# Sequence changes in a nanobody designed against a PadR domain protein

The target is transcription regulator PadR N-terminal domain-containing protein.

Target sequence: MISADAIRGYIDLIVLSLLKRQPSYAYDLAKTITEVSDGEYTIKQTTLYTALKRLESAGLAASYAGVSDSGKSRTYYRLTSEGTAHLAAKVSEWEDTKTLIDRFAKGAH

Starting nanobody, numbered sequentially along the chain: DVQLQASGGGSVQAGGSLRLSCVASQNILNIYVMGWYRQVPGSQRERVALIYPGGTDYAGSVEGRFTISRDNAKNSIYLQMNNLKPEDSAVYYCRAMDRGSYWGQGTQVTVSS

Structure prediction before any mutation:
Amino acid sequence: MISADAIRGYIDLIVLSLLKRQPSYAYDLAKTITEVSDGEYTIKQTTLYTALKRLESAGLAASYAGVSDSGKSRTYYRLTSEGTAHLAAKVSEWEDTKTLIDRFAKGAH
Amino acid sequence: DVQLQASGGGSVQAGGSLRLSCVASQNILNIYVMGWYRQVPGSQRERVALIYPGGTDYAGSVEGRFTISRDNAKNSIYLQMNNLKPEDSAVYYCRAMDRGSYWGQGTQVTVSS
Repeated sequence: MISADAIRGYIDLIVLSLLKRQPSYAYDLAKTITEVSDGEYTIKQTTLYTALKRLESAGLAASYAGVSDSGKSRTYYRLTSEGTAHLAAKVSEWEDTKTLIDRFAKGAH
Repeated sequence: DVQLQASGGGSVQAGGSLRLSCVASQNILNIYVMGWYRQVPGSQRERVALIYPGGTDYAGSVEGRFTISRDNAKNSIYLQMNNLKPEDSAVYYCRAMDRGSYWGQGTQVTVSS
């Protein structure tokens, strides 16, 4: 089971990873997060909008007006070049962290 | 804080080459993203090249002509600029993206036709 506190530091990584797959709008991102986590994590809309605004302000994502498959007008977000680089850095940082923690956790349980 | 010192700018004729260097004041092993940006007067700084774990990225206007590289032992990144064009004339800035964003002082590149 994953606590909300444990995942809070990784919300940017999660959102950027989904934008790397394809440009998306907020509702679709929230739905996909629930699906990819097998229901173990459902992001609140306010948390997701705050993250998207932060990422856009930092130049890691860019928004544009688009039309969804259902024909509705939506605000889409896409990954920028800086966002791609930042995602790669966060993934590398996570892998280094996991390797370090594994050294201490291995054999403890 | 990371202090960055950019150098290697100058004047060159179209078709020429220059190599920019950016030296960091401290060890860059934990600075995962670095890059080069450029600015002409009256415009915003634009991305030229990024280097990050497992990859590089280039603006379309410089792809195939410019190469970014990184030497952690020298705490440096470089930009090899080949086949320079007048449109490449700008002040070039290096950038380190850690938890924040750190910029070097610019180095002027001038390409005459």

All structures and binding effects described here are computed predictions rather than measurements.

## Mutant 1

L50→V, Y52→K and R95→Y are predicted to make the binder much looser than the starting design. The changes shorten the side chain lying against target S81 and E82, put a charge where a ring covers target A85 and A88, and remove an arginine that grazes target E82. Lost packing may be responsible, but the mutant cannot be placed reliably. The starting sequence remains the working design.

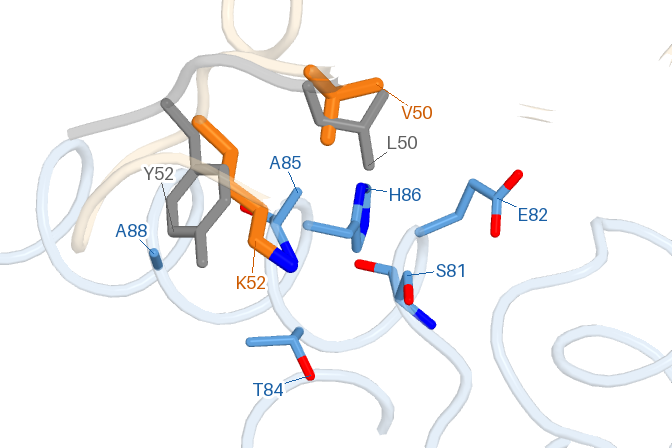
Y52→K and L50→V overlaid on the earlier pose near target S81, E82, A85 and A88, with old side chains gray, new ones orange and target residues blue. These views use one predicted model apiece and draw its polar contacts as dashes; a bond that most other predictions lack is treated as absent in the text.

## Mutant 2

After P53→K and D57→G, the binder is expected to bind far more loosely. In the working design, P53 rests against target A89 and S92, and D57 hydrogen-bonds to target S81. Losing a proline while gaining a glycine may make CDR2 too flexible, although no dependable complex emerges to show this.

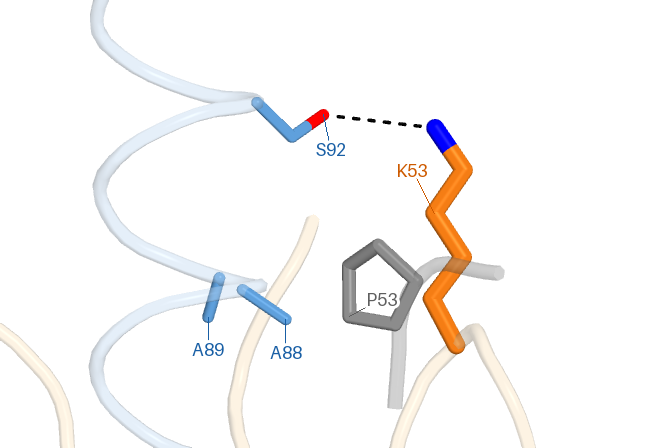
P53→K beside target A88, A89 and S92.

## Mutant 3

Against the working design, V33→Y, Y52→D and D57→T give a far worse prediction, with no clear binding mode. Binder V33 and Y52 originally meet at target A85, and D57 bonds to target S81. Aspartate is probably a poor substitute for a ring over alanine methyl groups, but its effect is not isolated.

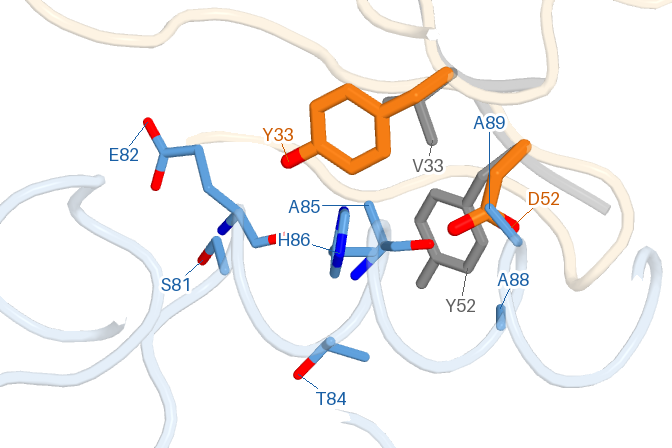
V33→Y and Y52→D overlaid on the earlier pose near target A85 and A88.

## Mutant 4

Y32→N with Y52→L yields a much looser predicted binder whose position is uncertain. Binder Y32 lies along target A89, S92 and E93 and hydrogen-bonds to D96, while binder Y52 covers target A85 and A88. The smaller replacements probably cannot span as much of this helix.

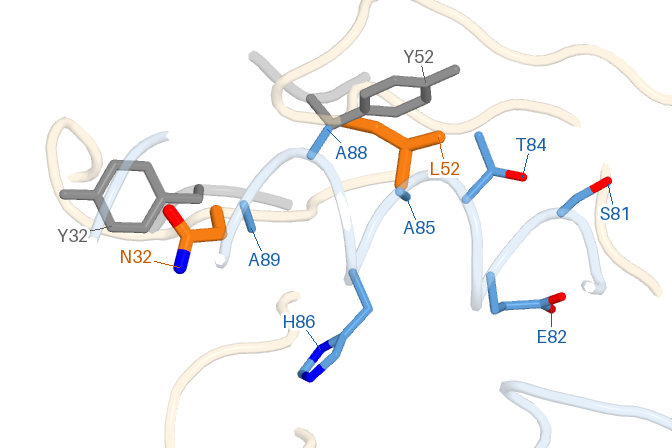
Y32→N and Y52→L overlaid on the earlier pose near target A85, A88 and A89.

## Mutant 5

After D98→N, the binder is predicted to bind more tightly. This CDR3 position makes no persistent contact with the target before or after it loses its negative charge, so the contacts do not explain the gain. The change is carried into the working design.

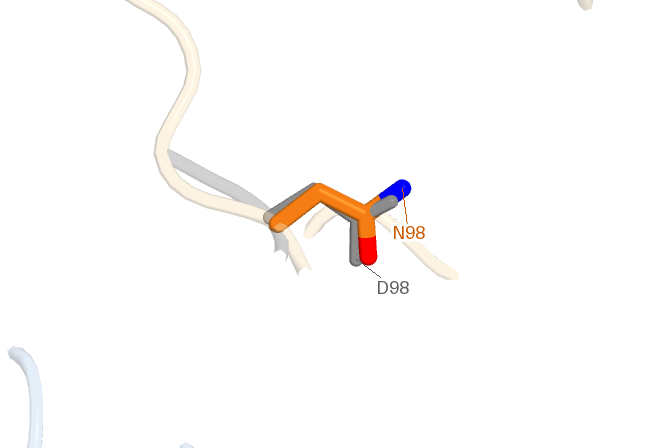
D98→N, with no target residue near enough to be drawn.

## Mutant 6

Compared with the working design, G54→T is computed to be far worse. Binder G54, in CDR2, has no stable target contact, and the mutant has no trustworthy placement. Glycine permits backbone shapes that threonine disfavors, so the change may strain the loop in this sequence context. It is not kept.

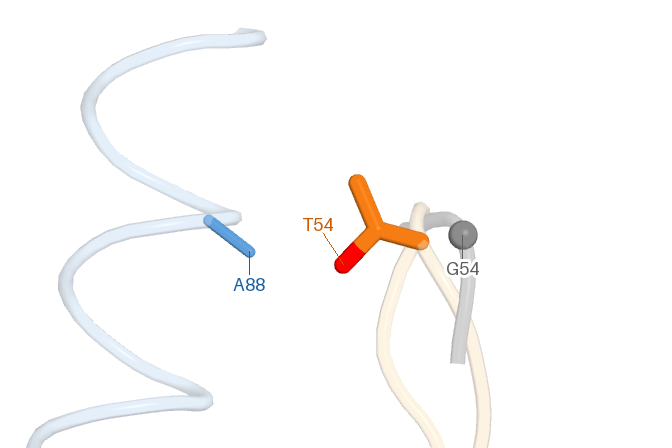
G54→T overlaid on the earlier pose near target A88.

## Mutant 7

Y32→L and Y52→K are expected to make a much looser binder. Leucine cannot reproduce the hydrogen bond from binder Y32 to target D96, and lysine replaces a flat ring over target A85 and A88 with a flexible, charged chain. Either loss could matter, and the new contacts remain unresolved.

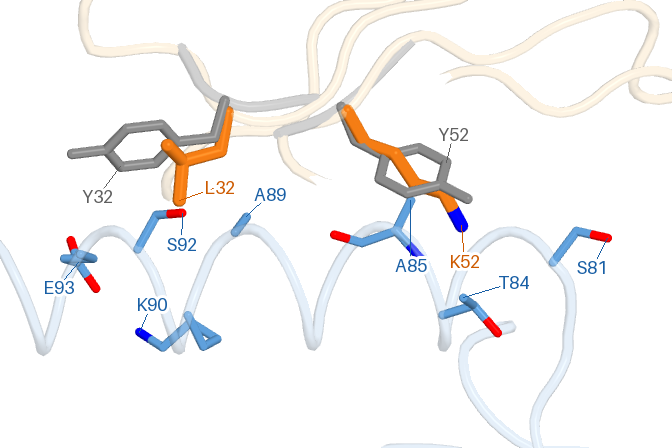
Y32→L and Y52→K overlaid on the earlier pose near target A85, A89 and E93.

## Mutant 8

After Y52→W alone, modelled binding is far looser, and the binder finds no convincing orientation. Tryptophan preserves the aromatic character of the residue covering target A85 and A88, but it is larger. The surrounding binder loops, as they stand, may not accommodate it.

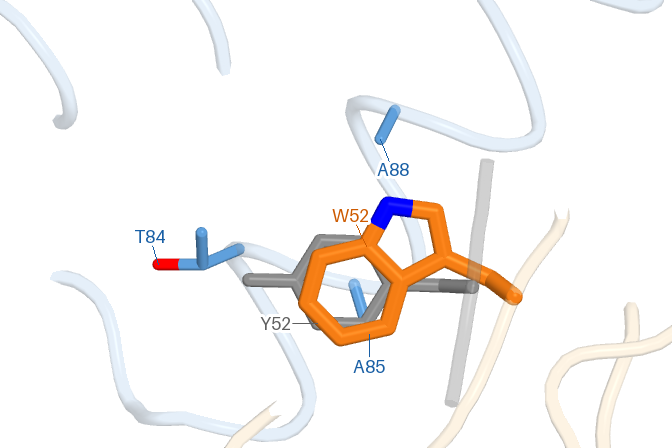
Y52→W overlaid on the earlier pose near target T84, A85 and A88.

## Mutant 9

For Y32→R, the prediction is far worse than for the working design, and the complex is poorly defined. The tyrosine contacts target A89 and E93 and hydrogen-bonds to D96. Arginine could in principle pair with those acidic residues, so the result suggests that the phenol ring matters more here than complementary charge.

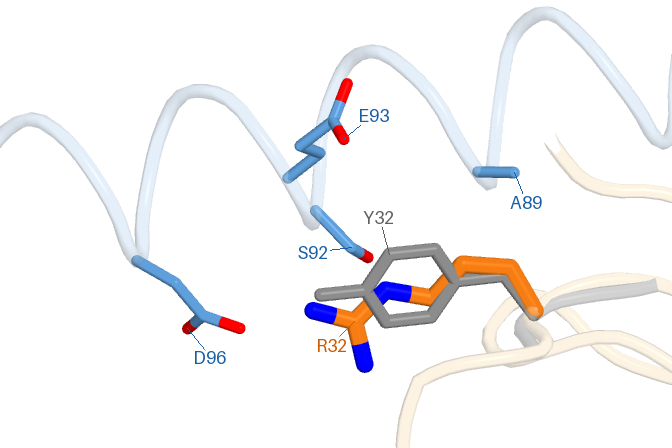
Y32→R overlaid on the earlier pose near target A89, S92, E93 and D96.

## Mutant 10

V33→W and P53→H are predicted to make the binder tighter. Where binder V33 reaches only target A85, W33 spreads across E82, A85 and H86 and hydrogen-bonds to H86. Binder H53 merely brushes target A88 and S92, giving up the proline's packing against A89 and S92. Binder Y32 also gains contact with target H86 and K90, and trades its hydrogen bond to D96 for one to K90.

The broad indole ring, which offers both packing and a hydrogen-bond donor, is a plausible source of the gain, but neither change is tested alone. Both enter the working design.

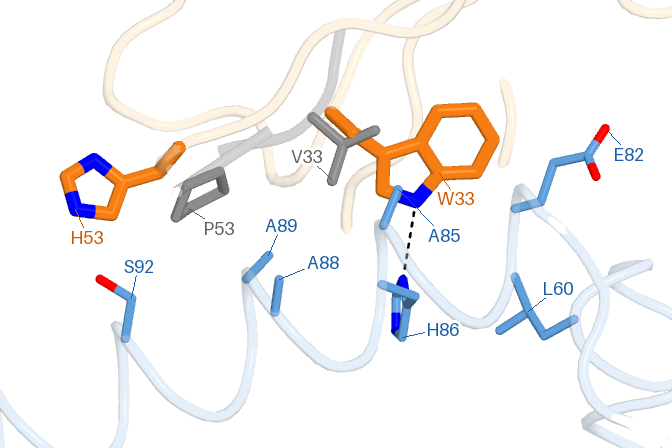
V33→W and P53→H beside target E82, A85, H86, A88 and S92.

## Mutant 11

After Y32→I, W33→Y and L50→R, the binder is expected to bind much more loosely and cannot be positioned with certainty. Isoleucine cannot make the hydrogen bonds that binder Y32 now forms with target K90 and E93. The other changes remove the indole at target H86 and put a long, charged chain where leucine fits against target S81 and E82. Any of these may contribute.

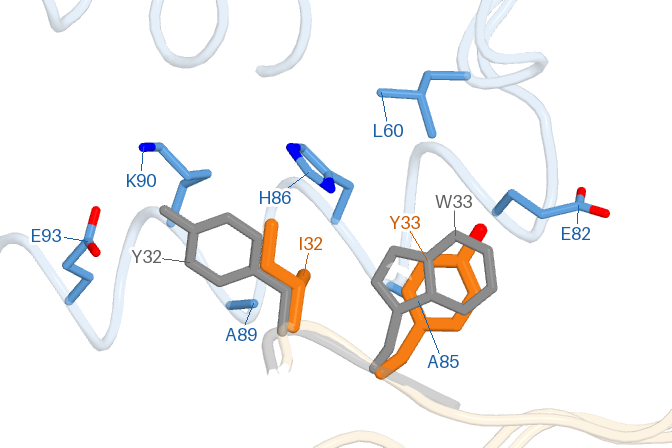
Y32→I and W33→Y overlaid on the earlier pose near target E82, H86, K90 and E93.

## Mutant 12

Set against the working design, Y52→F with D57→N is computed to be far worse. The binder adopts a different pose, in which F52 meets target R21 instead of A85 and A88, and N57 lacks the aspartate's light contact with target S81. Although both changes are conservative, the lost hydroxyl or charge may help to orient CDR2.

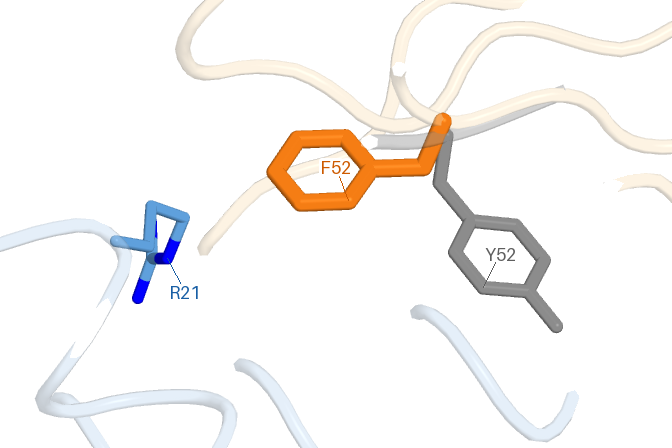
Y52→F near target R21, with the old binder overlaid on the new pose.

## Mutant 13

W33→V, H53→K and R99→D make the modelled binder looser. Binder K53 gains a salt bridge to target D96, but V33, while still touching target A85 and H86, loses the E82 contact and the hydrogen bond to H86. Binder position 99 has no lasting target contact in either form. Elsewhere, binder M97 meets target E82, and binder L50 leaves target S81. The salt bridge apparently does not offset the losses.

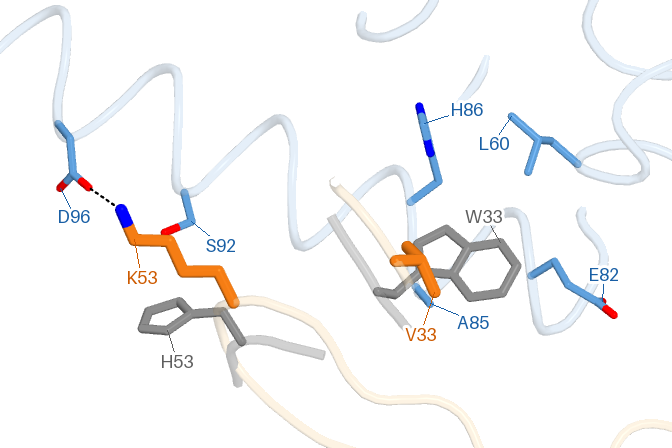
W33→V and H53→K beside target E82, A85, H86 and D96.

## Mutant 14

After I31→N, W33→V and H53→K, predicted binding is looser than in the working design. The pose changes, with binder V33 moving to target A88 and A89. Binder K53 lies along target S92, E95 and D96, making a backbone hydrogen bond with S92 and a salt bridge with D96. Binder position 31 stays out of steady contact. As in mutant 13, the result is consistent with a cost for removing W33.

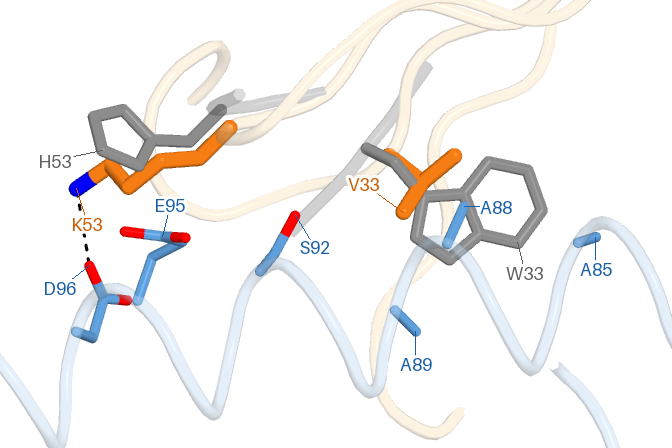
W33→V and H53→K near target A88, A89, S92 and D96, with the old binder overlaid on the new pose.

## Mutant 15

The prediction for Y32→K with Y52→W is far worse than for the working design. Binder W52 retains the contacts with target A85 and A88. Binder K32 still lies against target H86, A89 and K90, but loses the hydrogen bonds to K90 and E93 and brings its positive charge close to that of K90. Repulsion and lost bonding probably contribute.

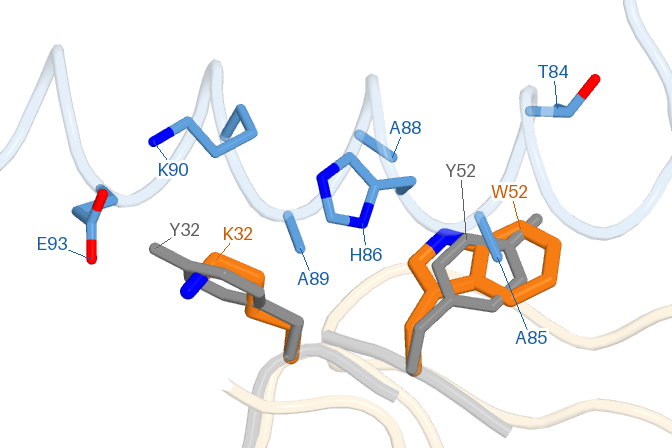
Y32→K and Y52→W beside target A85, A88, K90 and E93.

## Mutant 16

Y32→V, W33→Y and Y52→E are expected to make a far looser binder, and no reliable complex is obtained. The changes remove the binder ring bonded to target K90 and E93, shrink the one against H86, and put an acid at the position facing A85 and A88. Too little aromatic surface may remain to hold the helix.

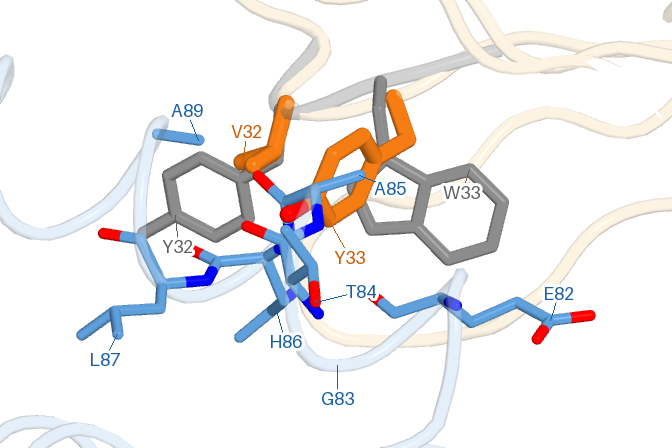
W33→Y and Y32→V overlaid on the earlier pose near target E82, A85, H86 and A89.

## Mutant 17

After Y52→W, H53→K and G54→T, the binder is predicted to bind more tightly. Binder W52 covers target A85 and A88 as the tyrosine does, and T54 lightly contacts A88 and S92. Binder K53 exchanges the histidine's glancing contacts for a salt bridge to target D96, this time with W33 present.

Y52→W and G54→T are each strongly unfavorable alone in an earlier background, so their effects seem to depend on neighboring residues. No single change can be credited, and all three join the working design.

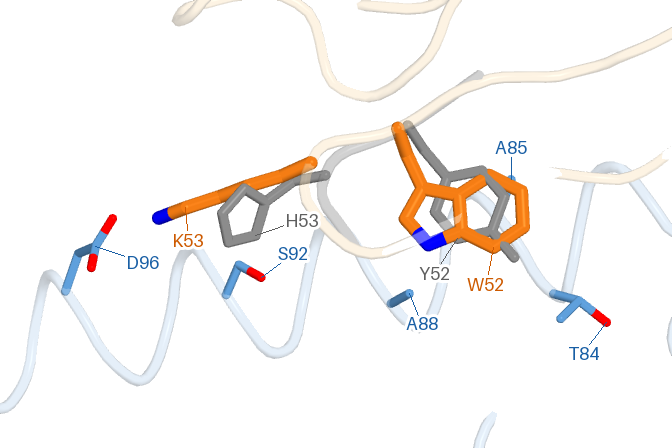
Y52→W and H53→K beside target A85, A88, S92 and D96.

## Mutant 18

Relative to the working design, W33→T with K53→N is computed to be far worse, leaving the binding mode undetermined. Threonine is probably too small to replace the indole across target E82, A85 and H86, and neutral asparagine cannot form the salt bridge to target D96. Neither change is kept.

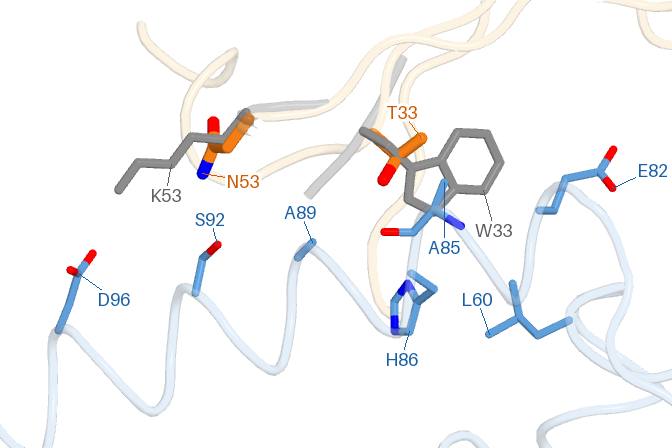
W33→T and K53→N overlaid on the earlier pose near target E82, A85, H86 and D96.

## Final design and target preferences

The best design is mutant 17, which differs from the start by V33→W, Y52→W, P53→K, G54→T and D98→N. Its predicted binding is far better than that of the starting design, and its interface is modelled with confidence.

Final sequence: DVQLQASGGGSVQAGGSLRLSCVASQNILNIYWMGWYRQVPGSQRERVALIWKTGTDYAGSVEGRFTISRDNAKNSIYLQMNNLKPEDSAVYYCRAMNRGSYWGQGTQVTVSS

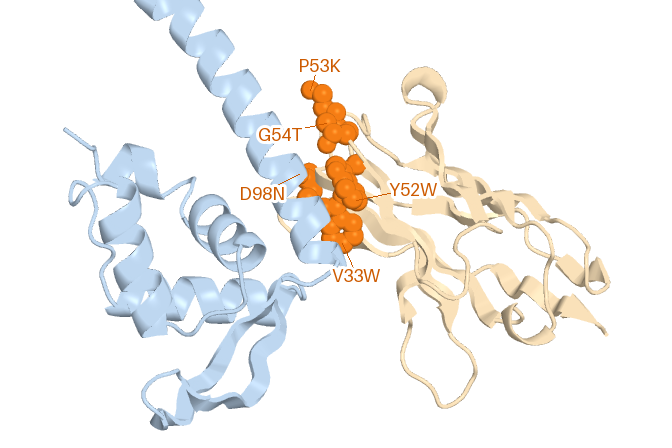
The final complex, with the target pale blue, the binder pale orange and side chains that differ from the start as orange spheres.

The predictions favor aromatic side chains laid over the target helix around A85, A88 and A89, with polar bonds at the edges. In CDR1 they favor tyrosine at 32, hydrogen-bonded to target K90 and E93, and tryptophan at 33, spanning target E82, A85 and H86. In CDR2 they favor a ring at 52 over target A85 and A88, either tyrosine or, alongside binder W33, K53 and T54, tryptophan. Lysine at 53 pairs with target D96 in that combination. Binder Y37, R47 and L50 hold target S81 and E82, and asparagine is preferred to aspartate at binder position 98 despite making no steady contact.

The predictions disfavor every tested mutant that replaces binder Y32, including with a positive residue, that exchanges W33 for something smaller, or that puts a nonaromatic residue at 52, although most of this evidence comes from combined changes. They also suggest judging binder positions 52 to 54 together, since a change that is costly alone can be part of a favorable loop.